# Substitutions at the interface between an antibody Fv and MbtL

The target was the acyl carrier protein MbtL from Actinomycetes: MTSSPSTVSTTLLSILRDDLNIDLTRVTPDARLVDDVGLDSVAFAVGMVAIEERLGVALSEEELLTCDTVGELEAAIAAKYRDE

The starting antibody Fv was: VH: QVQLVESGGGVVRPGRSLRLSCAASGFTLIEHDMNWVRQAPGKGLEWVAYIFAELGTKYYRDSVKGRFTISRDDSKNTLYLQMNSLRTEDTAVYYCAREEGFYDPNGRYVQILDVWGLGTTVTVSS VL: DIVMTQSPLSLSVTPGEPASISCRSSQSLVGSKGKNFLDWYLQKPGHSPQLLIYLASNRFSGVPDRFSGSGSGTEYTLKISRVEAEDVGVYYCMQDLELPLTFGQGTKLEIK

This is the structural model for those sequences.
């Protein structure tokens, strides 16, 4: 058994920084995805495709609608990843 | 050798504060989800708080929300539980516990609480 | 919150005899890919808990093969085929499907 760093958190942060050009100093668990991070619908779509490609998980529209903050998004992704 | 050692427990009156520490050795704390779990005298286990690896998203049981804060200091490889406005029902042994993920022989991803500390005792009494 | 209910809450067993502990959840613990998010822990007297069984039926590293877990959905069972003195303590089931993580009340196992 090998140690398992949080692949979800690391992957999410790299997507925000590298794919979406987000300044990570603005990214905290309580940061609001729209109001604080500045994700519009196109950025969300690009981000979700990247998550699926790298982690093999996808969130439903209903699941995304319940996410207001970066932390909530991480938790939703992590729940799907854990269920793999 | 992976190890968790809690400290900072004590006897305090209701309404006071305590800060618990959980020193990690043998692994990098920020790379793991971490938990606080407590056990009241003669009672069962009760989950208290959760902090996600890296980003540090935090979750709490309802009865401690607003009073307790889970945090960590990455430079000290130490997890904390700040406990404010303590109540008699907070009396317990407090454990920190590491979340570990791995792929099992069938290729399934698994997360478990694989390493627990020895516990530190908090007594809240008037 | 998912309520976990164990039975019996106390068990006294003659050494060498089997033991069986039940755990029931207030809702299904089965994830979308068929995993049963149910773990079993043992807390020996004076010690912190230690993992025995993960995902309902898989023994953790170093756990003797006399321990086995089974079940699905809302009903799970831990069995010890031949109880030994070192098995005394309190057994907890825990669900790891969603936060808050919740434990059963515990089953105290003693030697007769």

Heavy- and light-chain residues carry the prefixes H: and L:, target residues carry none, and numbering runs sequentially along each chain. All structures and outcomes were computed, and none was measured.

The site comprised helical surfaces around Ser9 and from Val70 to Asp83, with loops around Pro5 and Pro29. Initially, CDR-H2 lay across Ser9, Pro29 and Glu74 to Ala78, while CDR-H3 and the light chain surrounded Tyr81, Arg82 and Asp83. Each mutant was compared with the parent sequence, the best design up to that point.

1. H:L55Q with H:T57L was predicted to bind far more weakly. H:Leu55 had rested against Thr28, Pro29, Val70 and Glu74, and H:Thr57 had hydrogen-bonded to Glu74. No reliable pose emerged, perhaps because glutamine suited the largely nonpolar patch poorly and leucine lacked threonine's hydroxyl.

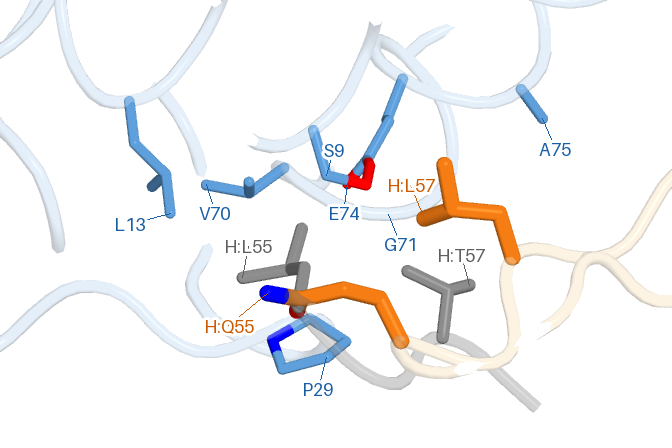
H:L55Q and H:T57L near Pro29, Val70 and Glu74, with old side chains gray, new ones orange and target residues blue. Throughout, dashed lines are the polar contacts of just the one model drawn; the text follows the consensus of the predictions, so the two can differ.

2. Combining H:E54D, H:G56R, H:Y59L and L:S32E was computed to be highly unfavorable. The original residues had touched Ser9, Pro29 (marginally), Ala75 and Asp83, respectively. The mutant could not be placed with confidence, but exchanging a hydrogen-bonding serine for glutamate beside Asp83 may have introduced repulsion.

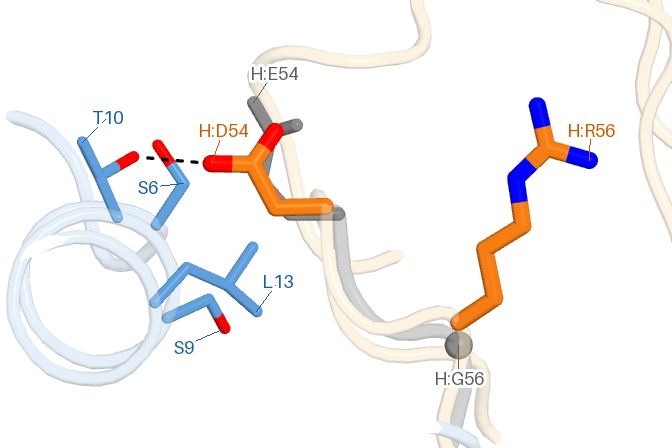
H:E54D and H:G56R with Ser6, Ser9, Thr10 and Leu13.

3. With H:E54H and L:K35G, the modelled interaction became much weaker. H:Glu54 had lain against Ser9, and L:Lys35 had hydrogen-bonded to the Arg82 backbone. Glycine offered no side-chain donor, although the uncertain pose left the cause open.

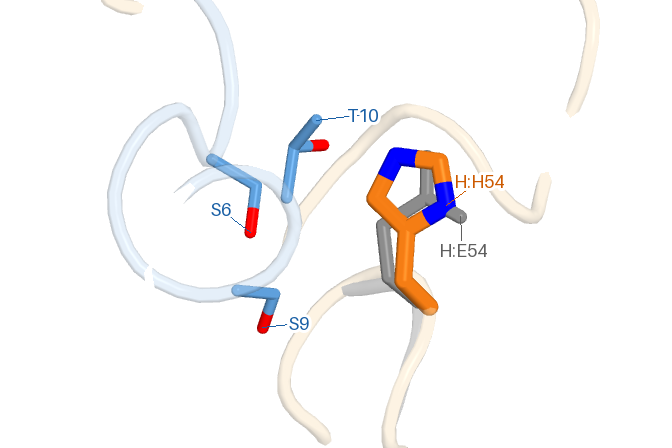
H:E54H beside Ser6, Ser9 and Thr10.

4. H:E31N, H:G56L, H:Y109W and L:K35H were together predicted to be very harmful. In the parent sequence, H:Glu31 had met Pro5 and Ser6, H:Tyr109 had covered Tyr81 and Arg82, and L:Lys35 had bonded to Arg82. Added bulk or histidine's shorter reach might explain why no dependable arrangement was found.

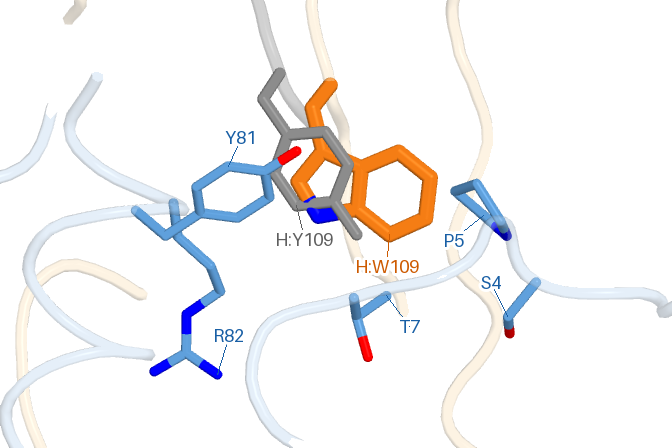
H:Y109W with Pro5, Tyr81 and Arg82.

5. H:A53S with L:L97I strengthened the modelled interaction and became the parent sequence. H:Ser53 kept the backbone hydrogen bond to Ser9 but lost alanine's packing against Ser6, while L:Ile97 gave up leucine's faint contact with Arg82. These contacts did not explain the gain.

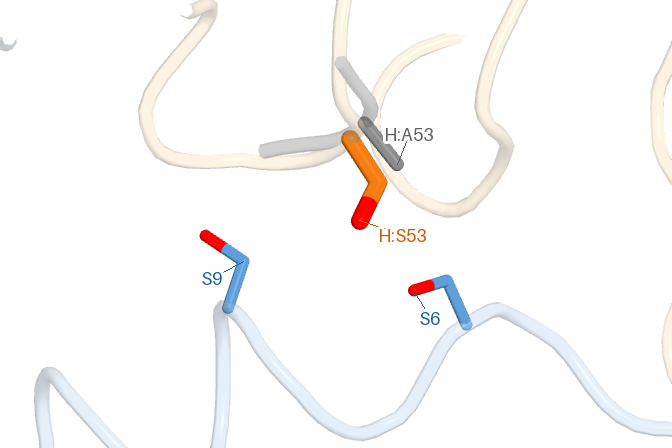
H:A53S beside Ser6 and Ser9.

6. The mutant carrying H:E31D, H:T57R, L:G31P and L:S32P was predicted to bind much more weakly. Its pose was unresolved. The substitutions removed the hydroxyls through which H:Thr57 and L:Ser32 had bonded to Glu74 and Asp83, and consecutive prolines may have distorted CDR-L1.

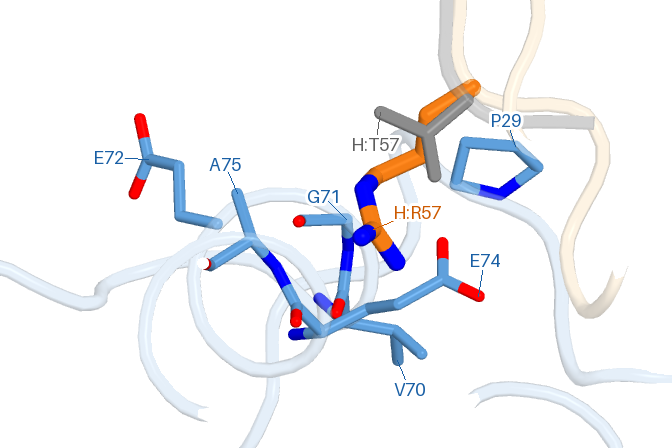
H:T57R, laid onto the earlier design's pose, near Pro29, Gly71 and Glu74.

7. H:E31D, H:E54R, L:K33Q and L:F37N were computed to be strongly unfavorable in combination. L:Lys33 had contacted Asp83, and L:Phe37 both Arg82 and Asp83. Losing a positive charge and an aromatic surface there plausibly mattered, as might the charge reversal beside Ser9, but there was no trustworthy pose to inspect.

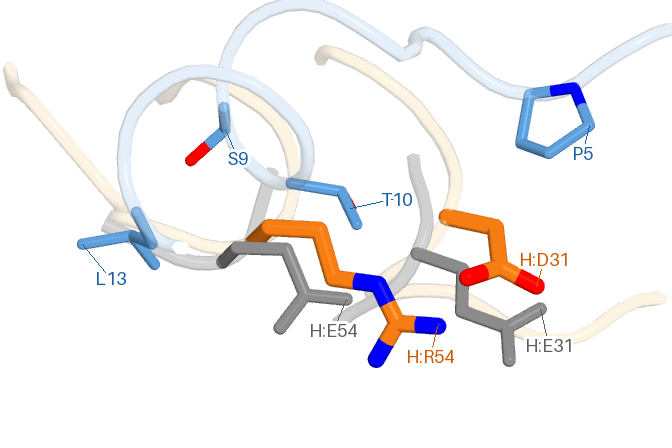
H:E54R and H:E31D with Pro5, Ser9, Thr10 and Leu13.

8. After H:D33S and H:F52Y, the modelled interaction was far weaker. H:Asp33 had made no consistent target contact, whereas H:Phe52 had covered Glu74, Ala75 and Ala78. An added hydroxyl may have fitted poorly against this helix, though the mutant's placement was uncertain and an indirect role for H:Asp33 remained possible.

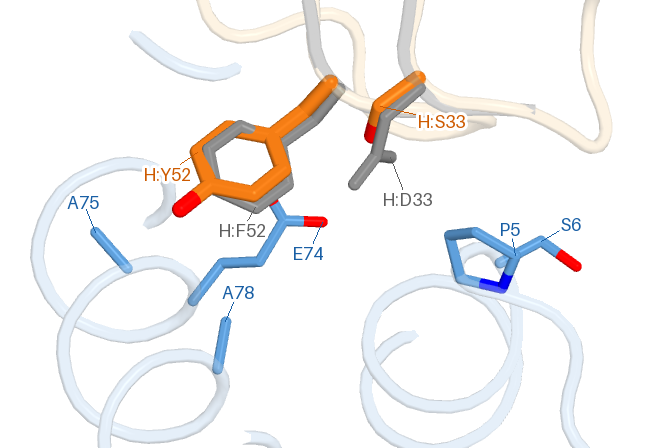
H:F52Y and H:D33S with Glu74, Ala75 and Ala78.

9. Pairing H:T57Y with H:Y109R was predicted to be severely harmful. No convincing complex resulted. Tyrosine may have been too large to reproduce threonine's bond to Glu74, while arginine replaced the ring lying against Tyr81 with a positive charge near Arg82.

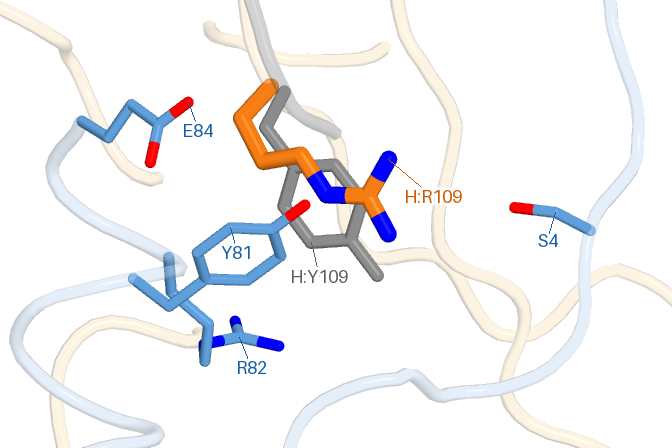
H:Y109R, superimposed on the earlier design's pose, near Tyr81, Arg82 and Glu84.

10. The mutant with H:Y59F, H:G101D, L:L99F and L:P100S was predicted to bind more tightly and was carried forward. L:Phe99 reached Ala78, Ala79 and Arg82, where leucine had made no lasting contact. H:Phe59 still met Ala75, L:Ser100 stayed off the target, and H:Asp101 lost glycine's backbone hydrogen bond to Ser4. Elsewhere, H:Ser53 bonded to Ser6, H:Glu54 reached Thr10 and the L:Ile97 backbone bonded to Arg82, while losses included the salt bridge from L:Asp96 to Arg82. A ring covering small alanine side chains was a plausible source of the gain, but was not tested alone.

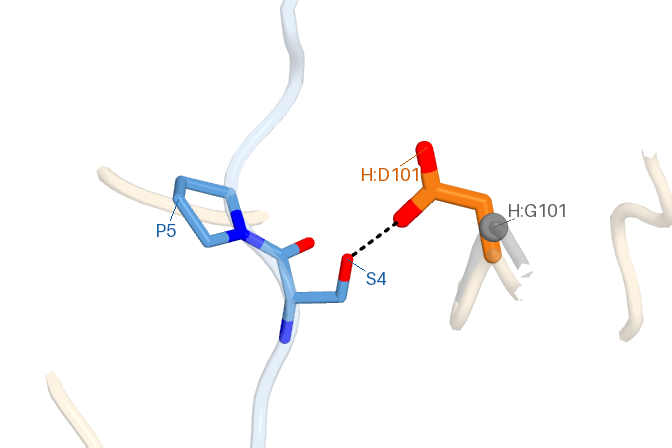
H:G101D beside Ser4 and Pro5.

11. H:E54L with L:F99Y weakened the modelled interaction. H:Leu54 preserved the contacts with Ser9 and Thr10, although neighboring H:Leu55 lost its backbone bond to Ser9. L:Tyr99 retained Arg82 but left Ala78 and Ala79, suggesting that its hydroxyl displaced the ring from the alanines.

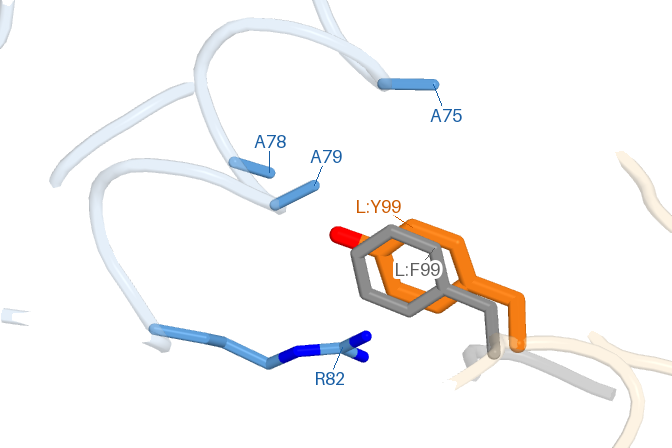
L:F99Y with Ala75, Ala78, Ala79 and Arg82.

12. H:E99Y and H:I112V were computed to be favorable together and entered the parent sequence. Neither position had steadily contacted the target, and afterwards H:Tyr99 merely grazed Arg82. L:Lys35 gained packing against Asp83, while L:Ile97 lost its bond to Arg82. The benefit was not evident from these contacts and may have arisen through loop shape.

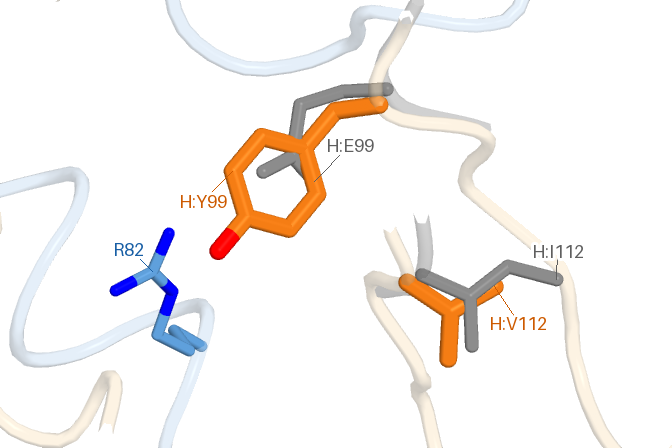
H:E99Y and H:I112V with Arg82.

13. For H:E31Q with H:G56M, much weaker binding was predicted. H:Gln31 still met Pro5, and H:Met56, like glycine, only brushed Pro29. However, H:Leu55 moved from Thr28 and Pro29 toward Leu13 and Val70, and H:Glu54 lost Thr10. Glycine may have permitted a CDR-H2 conformation that methionine could not easily adopt.

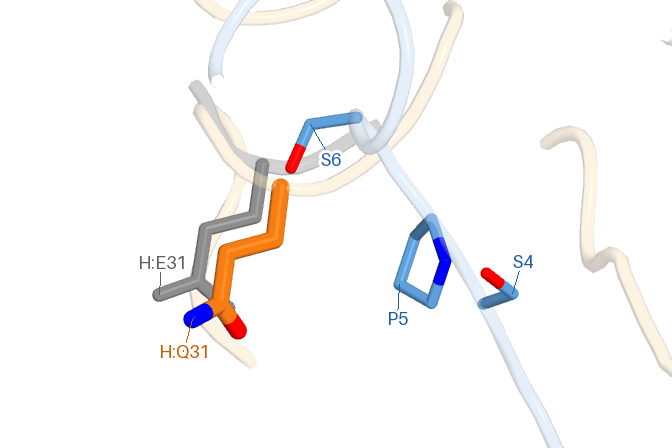
H:E31Q beside Ser4, Pro5 and Ser6.

14. H:F52L, H:D101E, L:S32K and L:F99Y greatly weakened the modelled interaction. H:Leu52 kept Glu74 but lost Ala75 and Ala78. L:Tyr99 hydrogen-bonded to the Ala75 backbone while abandoning Ala78, Ala79 and Arg82. L:Lys32 lost serine's side-chain bond to Asp83 and approached the like-charged Lys80, and H:Glu101 only skimmed the target's N-terminal segment. Reduced helix coverage and repulsion probably outweighed the new hydrogen bonding.

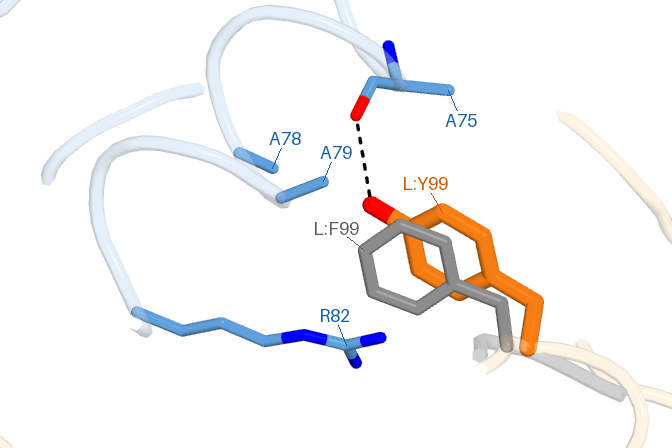
L:F99Y near Ala75, Ala78, Ala79 and Arg82.

15. H:D101W with H:Q111H was predicted to be harmful. Tryptophan packed along Ser4 to Thr7, which aspartate had scarcely reached, but H:His111 only leaned against Arg82 where glutamine had formed a hydrogen bond. Extra contact near the target's N-terminus apparently did not compensate, or carried a cost of its own.

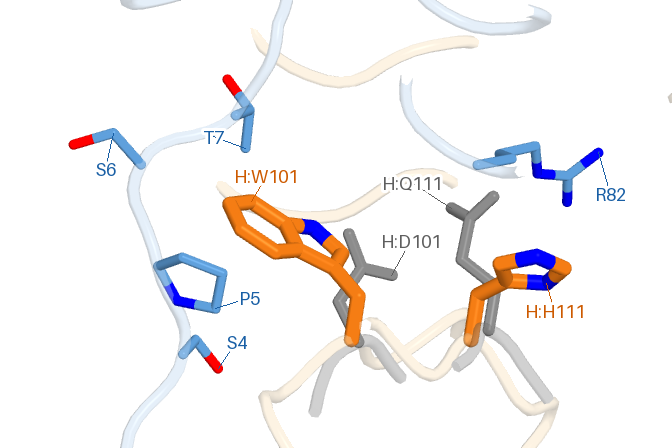
H:D101W and H:Q111H with Ser4 to Thr7 and Arg82.

16. The combination of H:F52L and L:F99E was computed to be very unfavorable. H:Leu52 again retained only Glu74, L:Glu99 lost phenylalanine's packing on Ala75, Ala78, Ala79 and Arg82, and L:Lys35 no longer rested against Asp83. Glutamate formed no steady salt bridge with Arg82, consistent with this surface preferring a nonpolar ring.

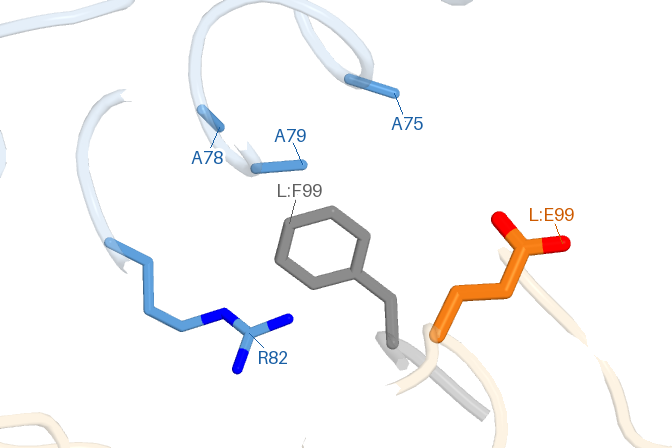
L:F99E with Ala75, Ala78, Ala79 and Arg82.

Mutant 12 was the best overall, with a confidently modelled interface and far stronger predicted binding than the starting Fv. It carried H:A53S, H:Y59F, H:E99Y, H:G101D, H:I112V, L:L97I, L:L99F and L:P100S.

Its sequence was: VH: QVQLVESGGGVVRPGRSLRLSCAASGFTLIEHDMNWVRQAPGKGLEWVAYIFSELGTKFYRDSVKGRFTISRDDSKNTLYLQMNSLRTEDTAVYYCARYEDFYDPNGRYVQVLDVWGLGTTVTVSS VL: DIVMTQSPLSLSVTPGEPASISCRSSQSLVGSKGKNFLDWYLQKPGHSPQLLIYLASNRFSGVPDRFSGSGSGTEYTLKISRVEAEDVGVYYCMQDIEFSLTFGQGTKLEIK

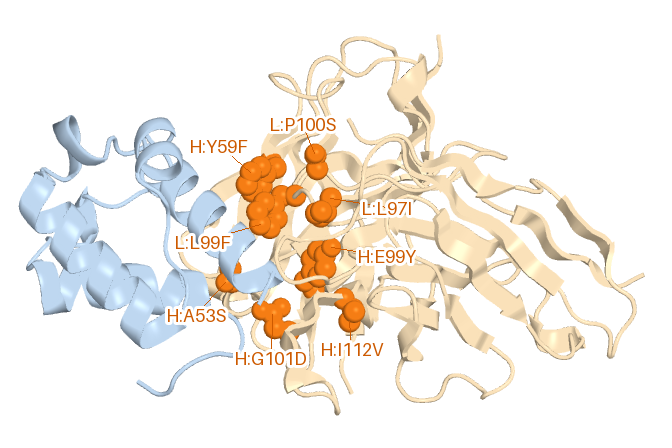
The final complex, with the target pale blue, the binder pale orange and side chains that differ from the start as orange spheres.

Because substitutions were always combined, preferences at individual positions remained inferences. The predictions favored nonpolar aromatic coverage of Ala75, Ala78 and Ala79, supplied by H:Phe52, H:Phe59 and L:Phe99. Alongside it, they favored a CDR-H2 with hydrophobic H:Leu55 against Thr28 and Pro29, flexible H:Gly56, and small hydroxyl-bearing residues, H:Ser53 for Ser6 and H:Thr57 for Glu74. The target's charged end was best served by aromatic packing from H:Tyr109 and L:Phe37, hydrogen bonds from H:Gln111 and L:Lys35 to Arg82, and small, neutral L:Ser32 bonding to Asp83.

The predictions argued against leucine or tyrosine in place of H:Phe52, tyrosine or glutamate in place of L:Phe99, larger residues at H:Gly56 or H:Thr57, and proline or either charge at L:Ser32. They favored keeping the helix covered and its polar side chains paired over adding contact with the target's N-terminus.